Designing a minibinder for rice membrane-anchored ubiquitin-fold protein 3

The target is membrane-anchored ubiquitin-fold protein 3 from Oryza sativa subsp. japonica.

Target sequence: MAGGKEPIEVKFRLFDGTDIGPSKYDPSTTVSALKEFILARWPQDKEITPKTVNDLKLINAGRILENNRTLAESRVPVGEVPGGVITMHVVVRPPQPDKNSEKQLANSPKQNRCGC

Starting binder: SNYRVRLLSPLLYRDEKGRIGAVFYFEIDGKRYNLDLDADPSQSKLDVLRFLRLFLSKRRYEEVKRRIRSAKFKSFRDMAEFVKRLLQ

Co-folded model of the target and the binder:
Amino acid sequence: MAGGKEPIEVKFRLFDGTDIGPSKYDPSTTVSALKEFILARWPQDKEITPKTVNDLKLINAGRILENNRTLAESRVPVGEVPGGVITMHVVVRPPQPDKNSEKQLANSPKQNRCGC
Amino acid sequence: SNYRVRLLSPLLYRDEKGRIGAVFYFEIDGKRYNLDLDADPSQSKLDVLRFLRLFLSKRRYEEVKRRIRSAKFKSFRDMAEFVKRLLQ
């Protein structure tokens, strides 16, 4: 059972088809903590590099996992194969736009250039 | 830019409100990227166009933009198939 007695083995499937892990986590581990582990282990050769927990979504069994829930609360059981490795799909925010003034205009709510 | 851009199979999911979202996986010069489309379909068109603008040449982007803007999609699966053909 995954309810705090036995660690849950999880691998994180990245956008390019490679994986981080698998690794074992306590069922009490929060989704936000998993995202922190992903950030710490993010490969350096990827075209997209997430910076914060909010840059990541984790999807398992067709559902988004919520930051404040634990693995146990997220119902991350291996219903088909008990004790099997759980795959979570890692979704990363799109690449940032260039650092030109156009980007700053779009992201600067206090700048009122055209009343748009 | 002269990137080779393909759209791969999408990953469909339900969000916390039961809405259907999608992750589009793009292959760009042999590397994969994801694009999360958790907004309604109208916002998703803009998100796809914003993403493709980073990789397509200006001329190809304008052609792709015109075709995507004129299309209506009933689902993310329909959108994925349309965009996939467009990028062939």
């Amino acid at each position: 059972m995954a309810g705090g007695k036995e660690p849950i083995e999880v691998k994180f499937r990245l956008f390019d088809g490679t994986d981080i892990g698998p690794s074992k986590y306590d069922p009490s581990t929060t989704v936000s903590a998993l995202k922190e582990f992903i950030l710490a282990r993010w490969p350096q050769d990827k075209e997209i590099t997430p910076k914060t927990v909010n840059d990541l979504k984790l999807i398992n069994a067709g559902r988004i996992l919520e930051n404040n829930r634990t693995l146990a609360e997220s119902r991350v059981p291996v219903g088909e194969v008990p004790g099997g490795v759980i795959t979570m799909h890692v979704v990363v925010r799109p690449p940032q736009p260039d650092k030109n003034s156009e980007k700053q205009l779009a992201n600067s709510p206090k700048q009122n250039r055209c009343g748009c | 830019s002269n990137y080779r851009v393909r759209l791969l199979s999408p990953l469909l999911y339900r969000d916390e409100k039961g809405r259907i979202g999608a992750v589009f996986y793009f292959e760009i010069d042999g590397k994969r990227y994801n694009l999360d489309l958790d907004a309604d379909p109208s916002q998703s068109k803009l998100d796809v166009l914003r993403f493709l603008r980073l990789f397509l040449s200006k001329r190809r982007y304008e052609e792709v933009k015109r075709r995507i803007r004129s299309a209506k999609f009933k689902s993310f699966r329909d959108m994925a198939e349309f965009v996939k053909r467009l990028l062939q």

Every structure and effect below comes from a computer model's assessment of the interface, not from measurement.

Candidate 1. The starting binder, our first parent, has no reliable placement on the target, so its contacts are unknown. What does the loop substitution A71M do?

Prediction: It ranks about the same. The longer side chain leaves the placement unresolved, and the parent stays.

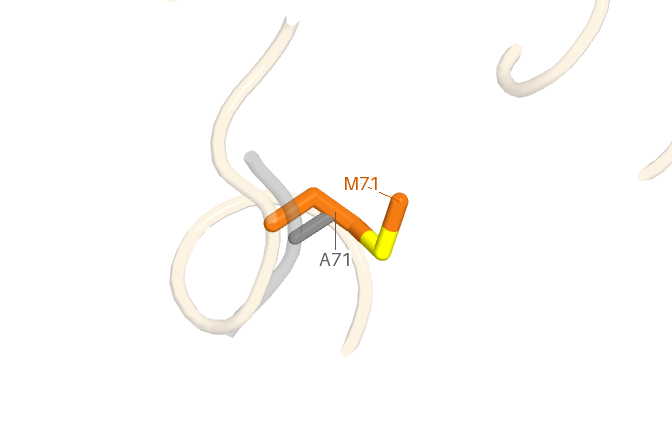
A71M, with no target residue near enough to draw; close-ups show old side chains in gray, new ones in orange and target residues in blue. Here and below, any dashes link polar atoms that lie close in one sampled model; the text counts only contacts that most of the models share.

Candidate 2. What if I68V trims a methyl group from a helix 2 residue with no known partner?

Prediction: The ranking holds roughly level. The binding arrangement is still uncertain, and the substitution is set aside.

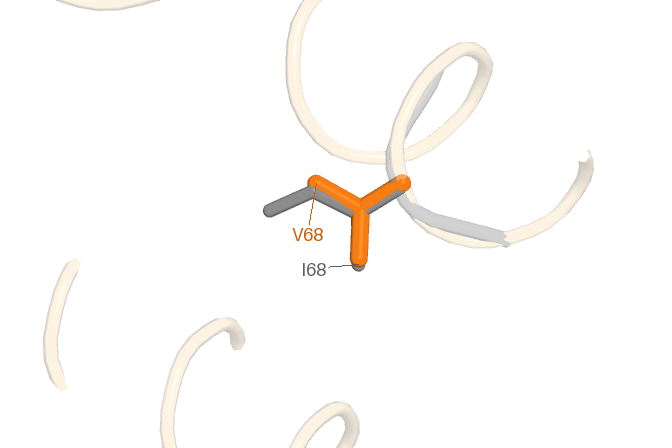
I68V, with no target residue in range.

Candidate 3. L11K/R14N/N34F/D36I alters strand 1 and makes two strand 3 positions hydrophobic, all without established contacts. How does it fare?

Prediction: It ranks as poorly as the parent and is dropped. No dependable interface emerges.

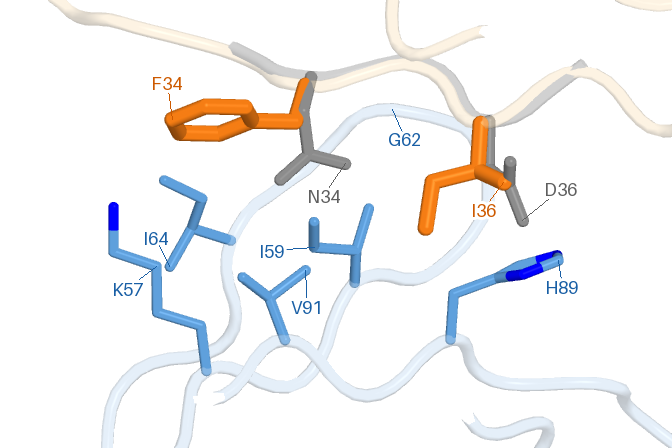
N34F/D36I with target K57, I59, G62, I64, H89 and V91.

Candidate 4. What about L11M/Y33F/N34P, in the same two strands, again with no contacts to go on?

Prediction: This ranks just as poorly, and the parent remains. Proline generally suits strands badly, but without a trustworthy complex its role is unclear.

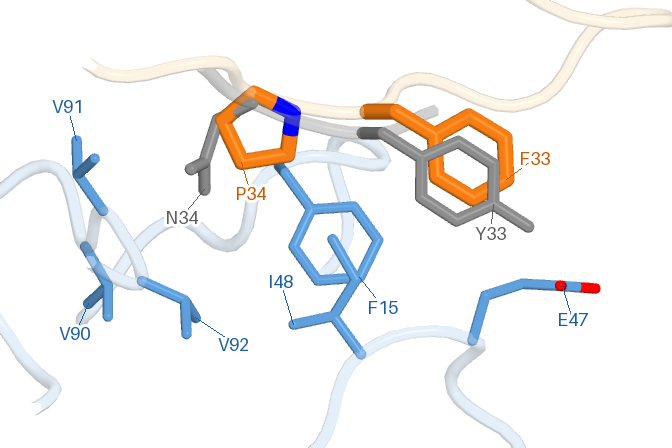
Y33F/N34P with target F15, E47, I48 and V90 to V92.

Candidate 5. L11M/N34P/P41K pairs two of those strand substitutions with a lysine in helix 1, where the partners of P41 are also unknown. What follows?

Prediction: The candidate ranks no better and no worse. Its position on the target stays undefined, and it is not kept.

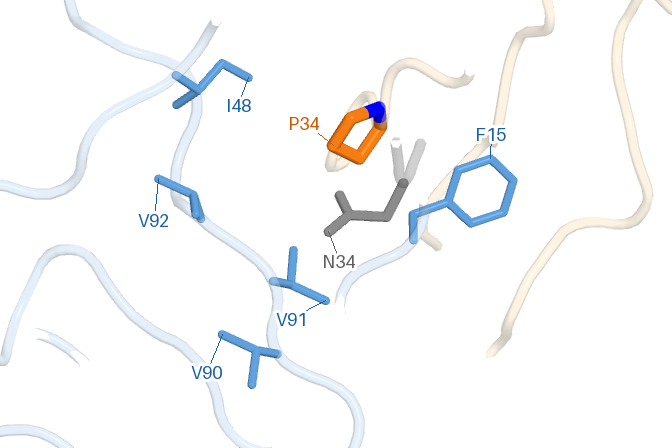
N34P with target F15, I48 and V90 to V92.

Candidate 6. S44A/K58R/I68V changes one residue in helix 1 and two in helix 2, none with assigned contacts. How does it compare?

Prediction: It comes out slightly ahead and becomes the parent, though its placement remains uncertain. Alanine may steady helix 1, but S44A is not tested alone.

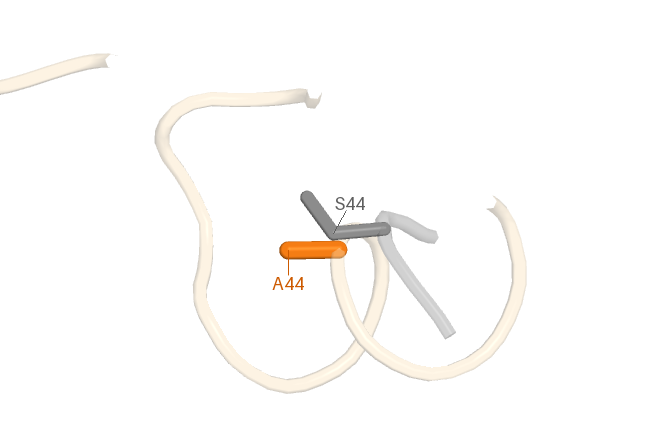
S44A, with no target residue close enough to show.

Candidate 7. R32K keeps the positive charge at a strand 3 position whose partners are undetermined. What happens?

Prediction: Predicted affinity increases, and this is the new parent. The binder now has a defined placement, with its K32 against target F15 and D16. Lysine may fit well here, offering a hydrocarbon stem to the ring and a positive charge near the acid. Arginine offers both too, so the contacts do not fully explain the gain.

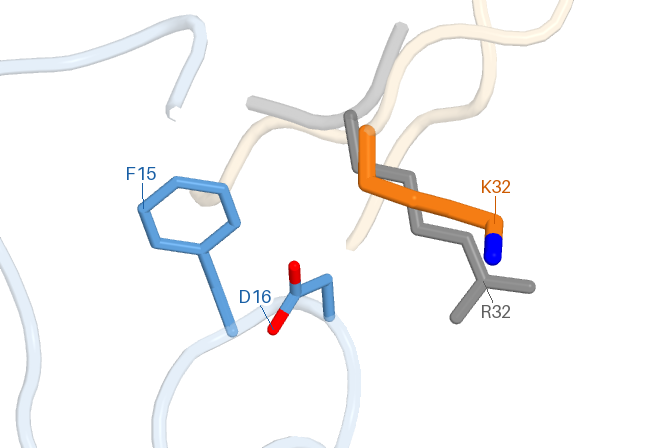
R32K beside target F15 and D16.

Candidate 8. In binder strand 3, Y33 lies against target E47 and I48. Binder N34 touches target F15, V91 and V92 and hydrogen bonds to the V92 backbone, while binder D36 meets target V91 and forms a salt bridge with K57. What does Y33N/N34V/D36F do?

Prediction: It ranks far worse and is discarded. The defined placement disappears. Valine's side chain cannot make the hydrogen bond, phenylalanine cannot make the salt bridge, and asparagine offers less packing surface than tyrosine. Any of these losses could contribute.

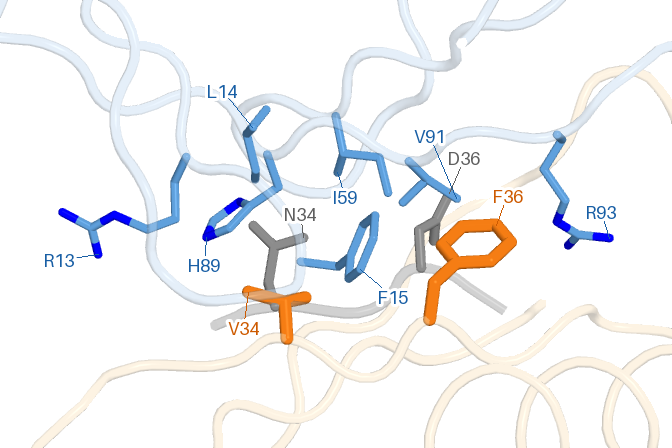
N34V/D36F with target residues including F15, I59, H89 and V91.

Candidate 9. Binder Y25, in strand 2, rests on target F15. What is the effect of Y25M?

Prediction: The binder is predicted to bind far more weakly, so tyrosine stays. The model can no longer place the binder reliably, which suggests that flexible methionine cannot replace a flat ring against F15, or in supporting the binder's own sheet.

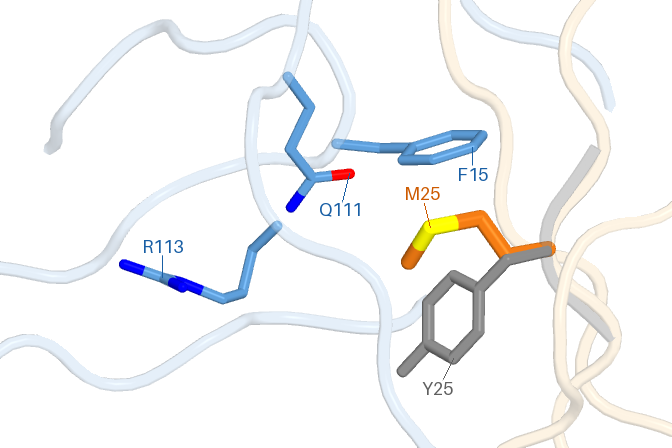
Y25M with target F15, Q111 and R113.

Candidate 10. Binder K32 touches target F15 and D16, whereas L46 in helix 1 and F76 in helix 3 have no consistent target partners. How does K32R/L46R/F76H fare?

Prediction: It falls far behind and is rejected, with no clear interface left. Making two hydrophobic residues polar may disturb the binder's fold, although the return to arginine could also matter.

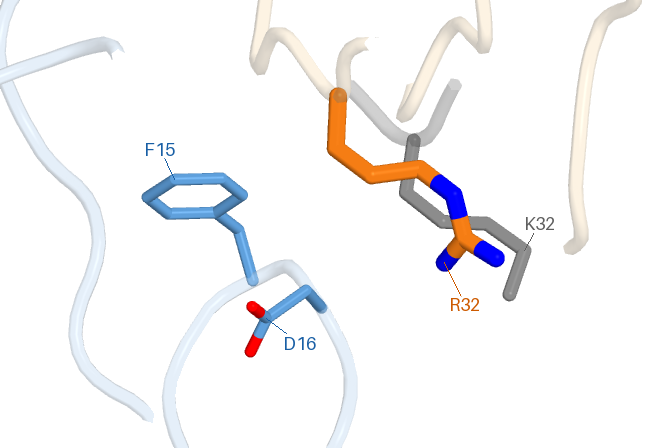
K32R beside target F15 and D16.

Candidate 11. K32R/D47N/D78E replaces the same lysine, along with aspartates in helices 1 and 3 that make no lasting target contact. What results?

Prediction: Predicted affinity decreases, and the parent stands. Binder R32 touches target D16 but not F15, binder N47 grazes target K103, and binder E78 has no regular partner. The binder shifts, gaining a salt bridge from its D38 to target K57 but bringing its R50 near the like-charged K103. Its Y25 leaves target F15, and its K31 and Y33 leave target E47. These losses plausibly outweigh the gains.

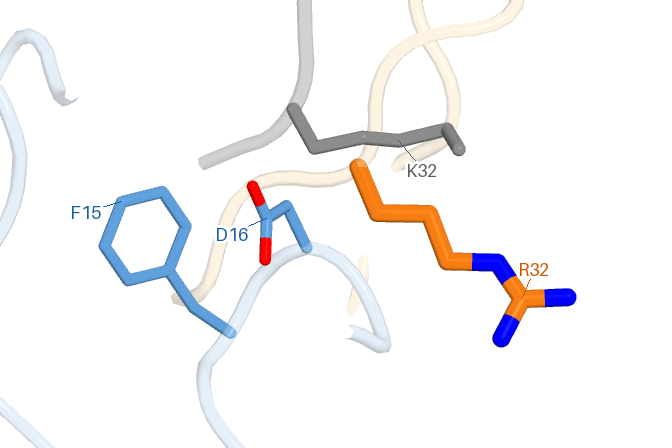
K32R with target F15 and D16.

Candidate 12. Binder R58, in helix 2, has no persistent contact with the target. What does reverting it with R58K do?

Prediction: Predicted affinity is essentially unchanged, and the parent keeps R58. Lysine does not engage the target either. Contacts shift elsewhere, but either positive side chain seems acceptable here.

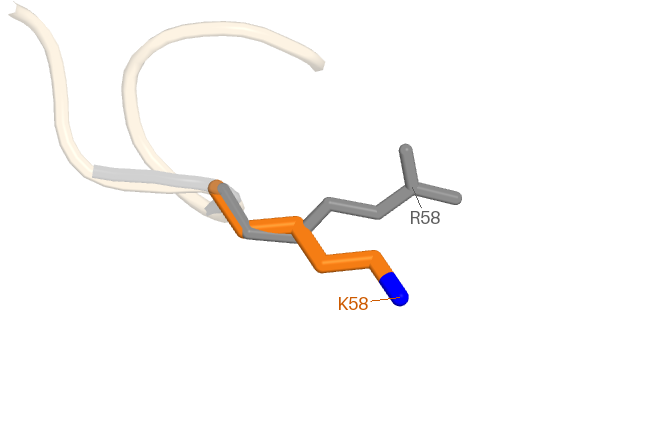
R58K, with no target residue nearby.

Candidate 13. Binder R53, in helix 1, likewise lacks a regular target partner. How does R53H compare?

Prediction: It probably ranks worse and is not carried forward. The histidine brushes target L105 and P109. As the binder moves, its N-terminus gains contacts, while its E16, Y33 and N34 lose target E66, E47 and V91, respectively. That may be a poor exchange.

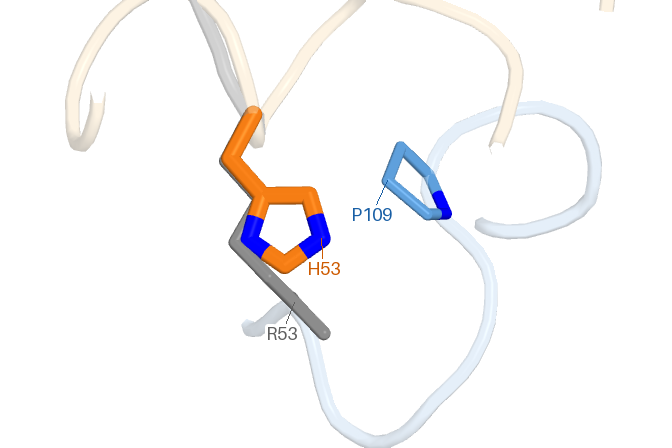
R53H near target P109.

Candidate 14. P10R/K32R/Q43E/D78E replaces the lysine lying against target F15 and D16, plus residues in strand 1, helix 1 and helix 3 that have no stable target contacts. What happens?

Prediction: It ranks far better and becomes the parent. Binder R32 touches target D16, while binder R10, E43 and E78 find no lasting partners. The binder shifts so that its D38 forms a salt bridge with target K57 and its R50 meets target Q96, though near the like-charged R93. Candidate 11 also has K32R/D78E and that salt bridge, so these alone do not explain the gain. P10R or Q43E may act indirectly, perhaps through a more regular strand without proline, but neither is isolated.

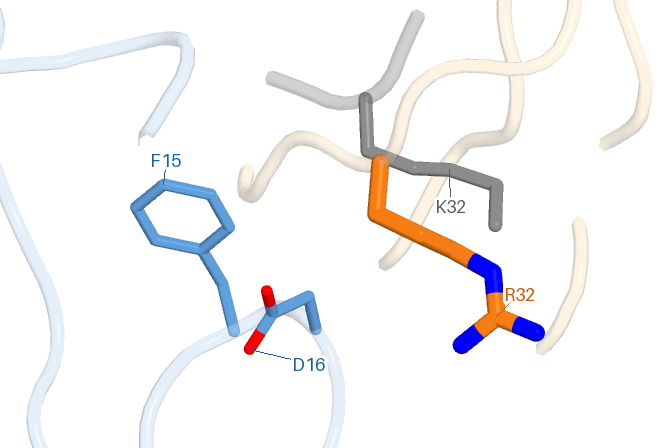
K32R next to target F15 and D16.

Candidate 14 is the best overall and ranks far better than the start, with a confidently predicted interface. It carries P10R/Q43E/S44A/K58R/I68V/D78E, with position 32 back at arginine.

Final binder: SNYRVRLLSRLLYRDEKGRIGAVFYFEIDGKRYNLDLDADPSEAKLDVLRFLRLFLSRRRYEEVKRRVRSAKFKSFREMAEFVKRLLQ

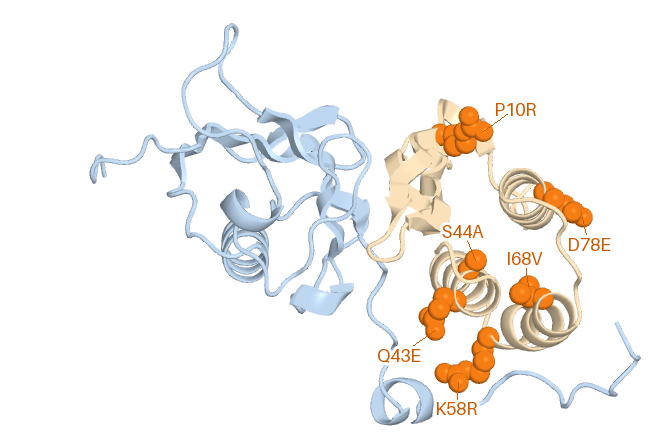
The final complex, with the target in pale blue, the binder in pale orange and side chains that differ from the start as orange spheres.

The predictions favor a binder that meets this target with its sheet. The clearest preference is for tyrosine over methionine at binder position 25, against target F15. Three strand 3 residues are supported as a group: aromatic Y33 against target E47 and I48, polar N34 bonding to the target V92 backbone, and acidic D36 pairing with target K57. Binder position 32 accepts lysine or arginine beside target D16, depending on the other substitutions.

Other modelled contacts are not tested individually. Binder D38 and K31 pair with the opposite charges of target K57 and E47. Binder Y13 hydrogen bonds to target K57 and covers I59 and I64, and the backbone of binder R14 bonds to target G62 and I64. Hydrophobic binder residues L11, V23 and L54 meet target H89, V91 and I48, respectively.

The predictions also lean toward keeping binder R53, which ends up against target P97. They argue against removing the ring at 25, and against the combinations that strip strand 3 of its ring and polar links or make binder L46 and F76 polar.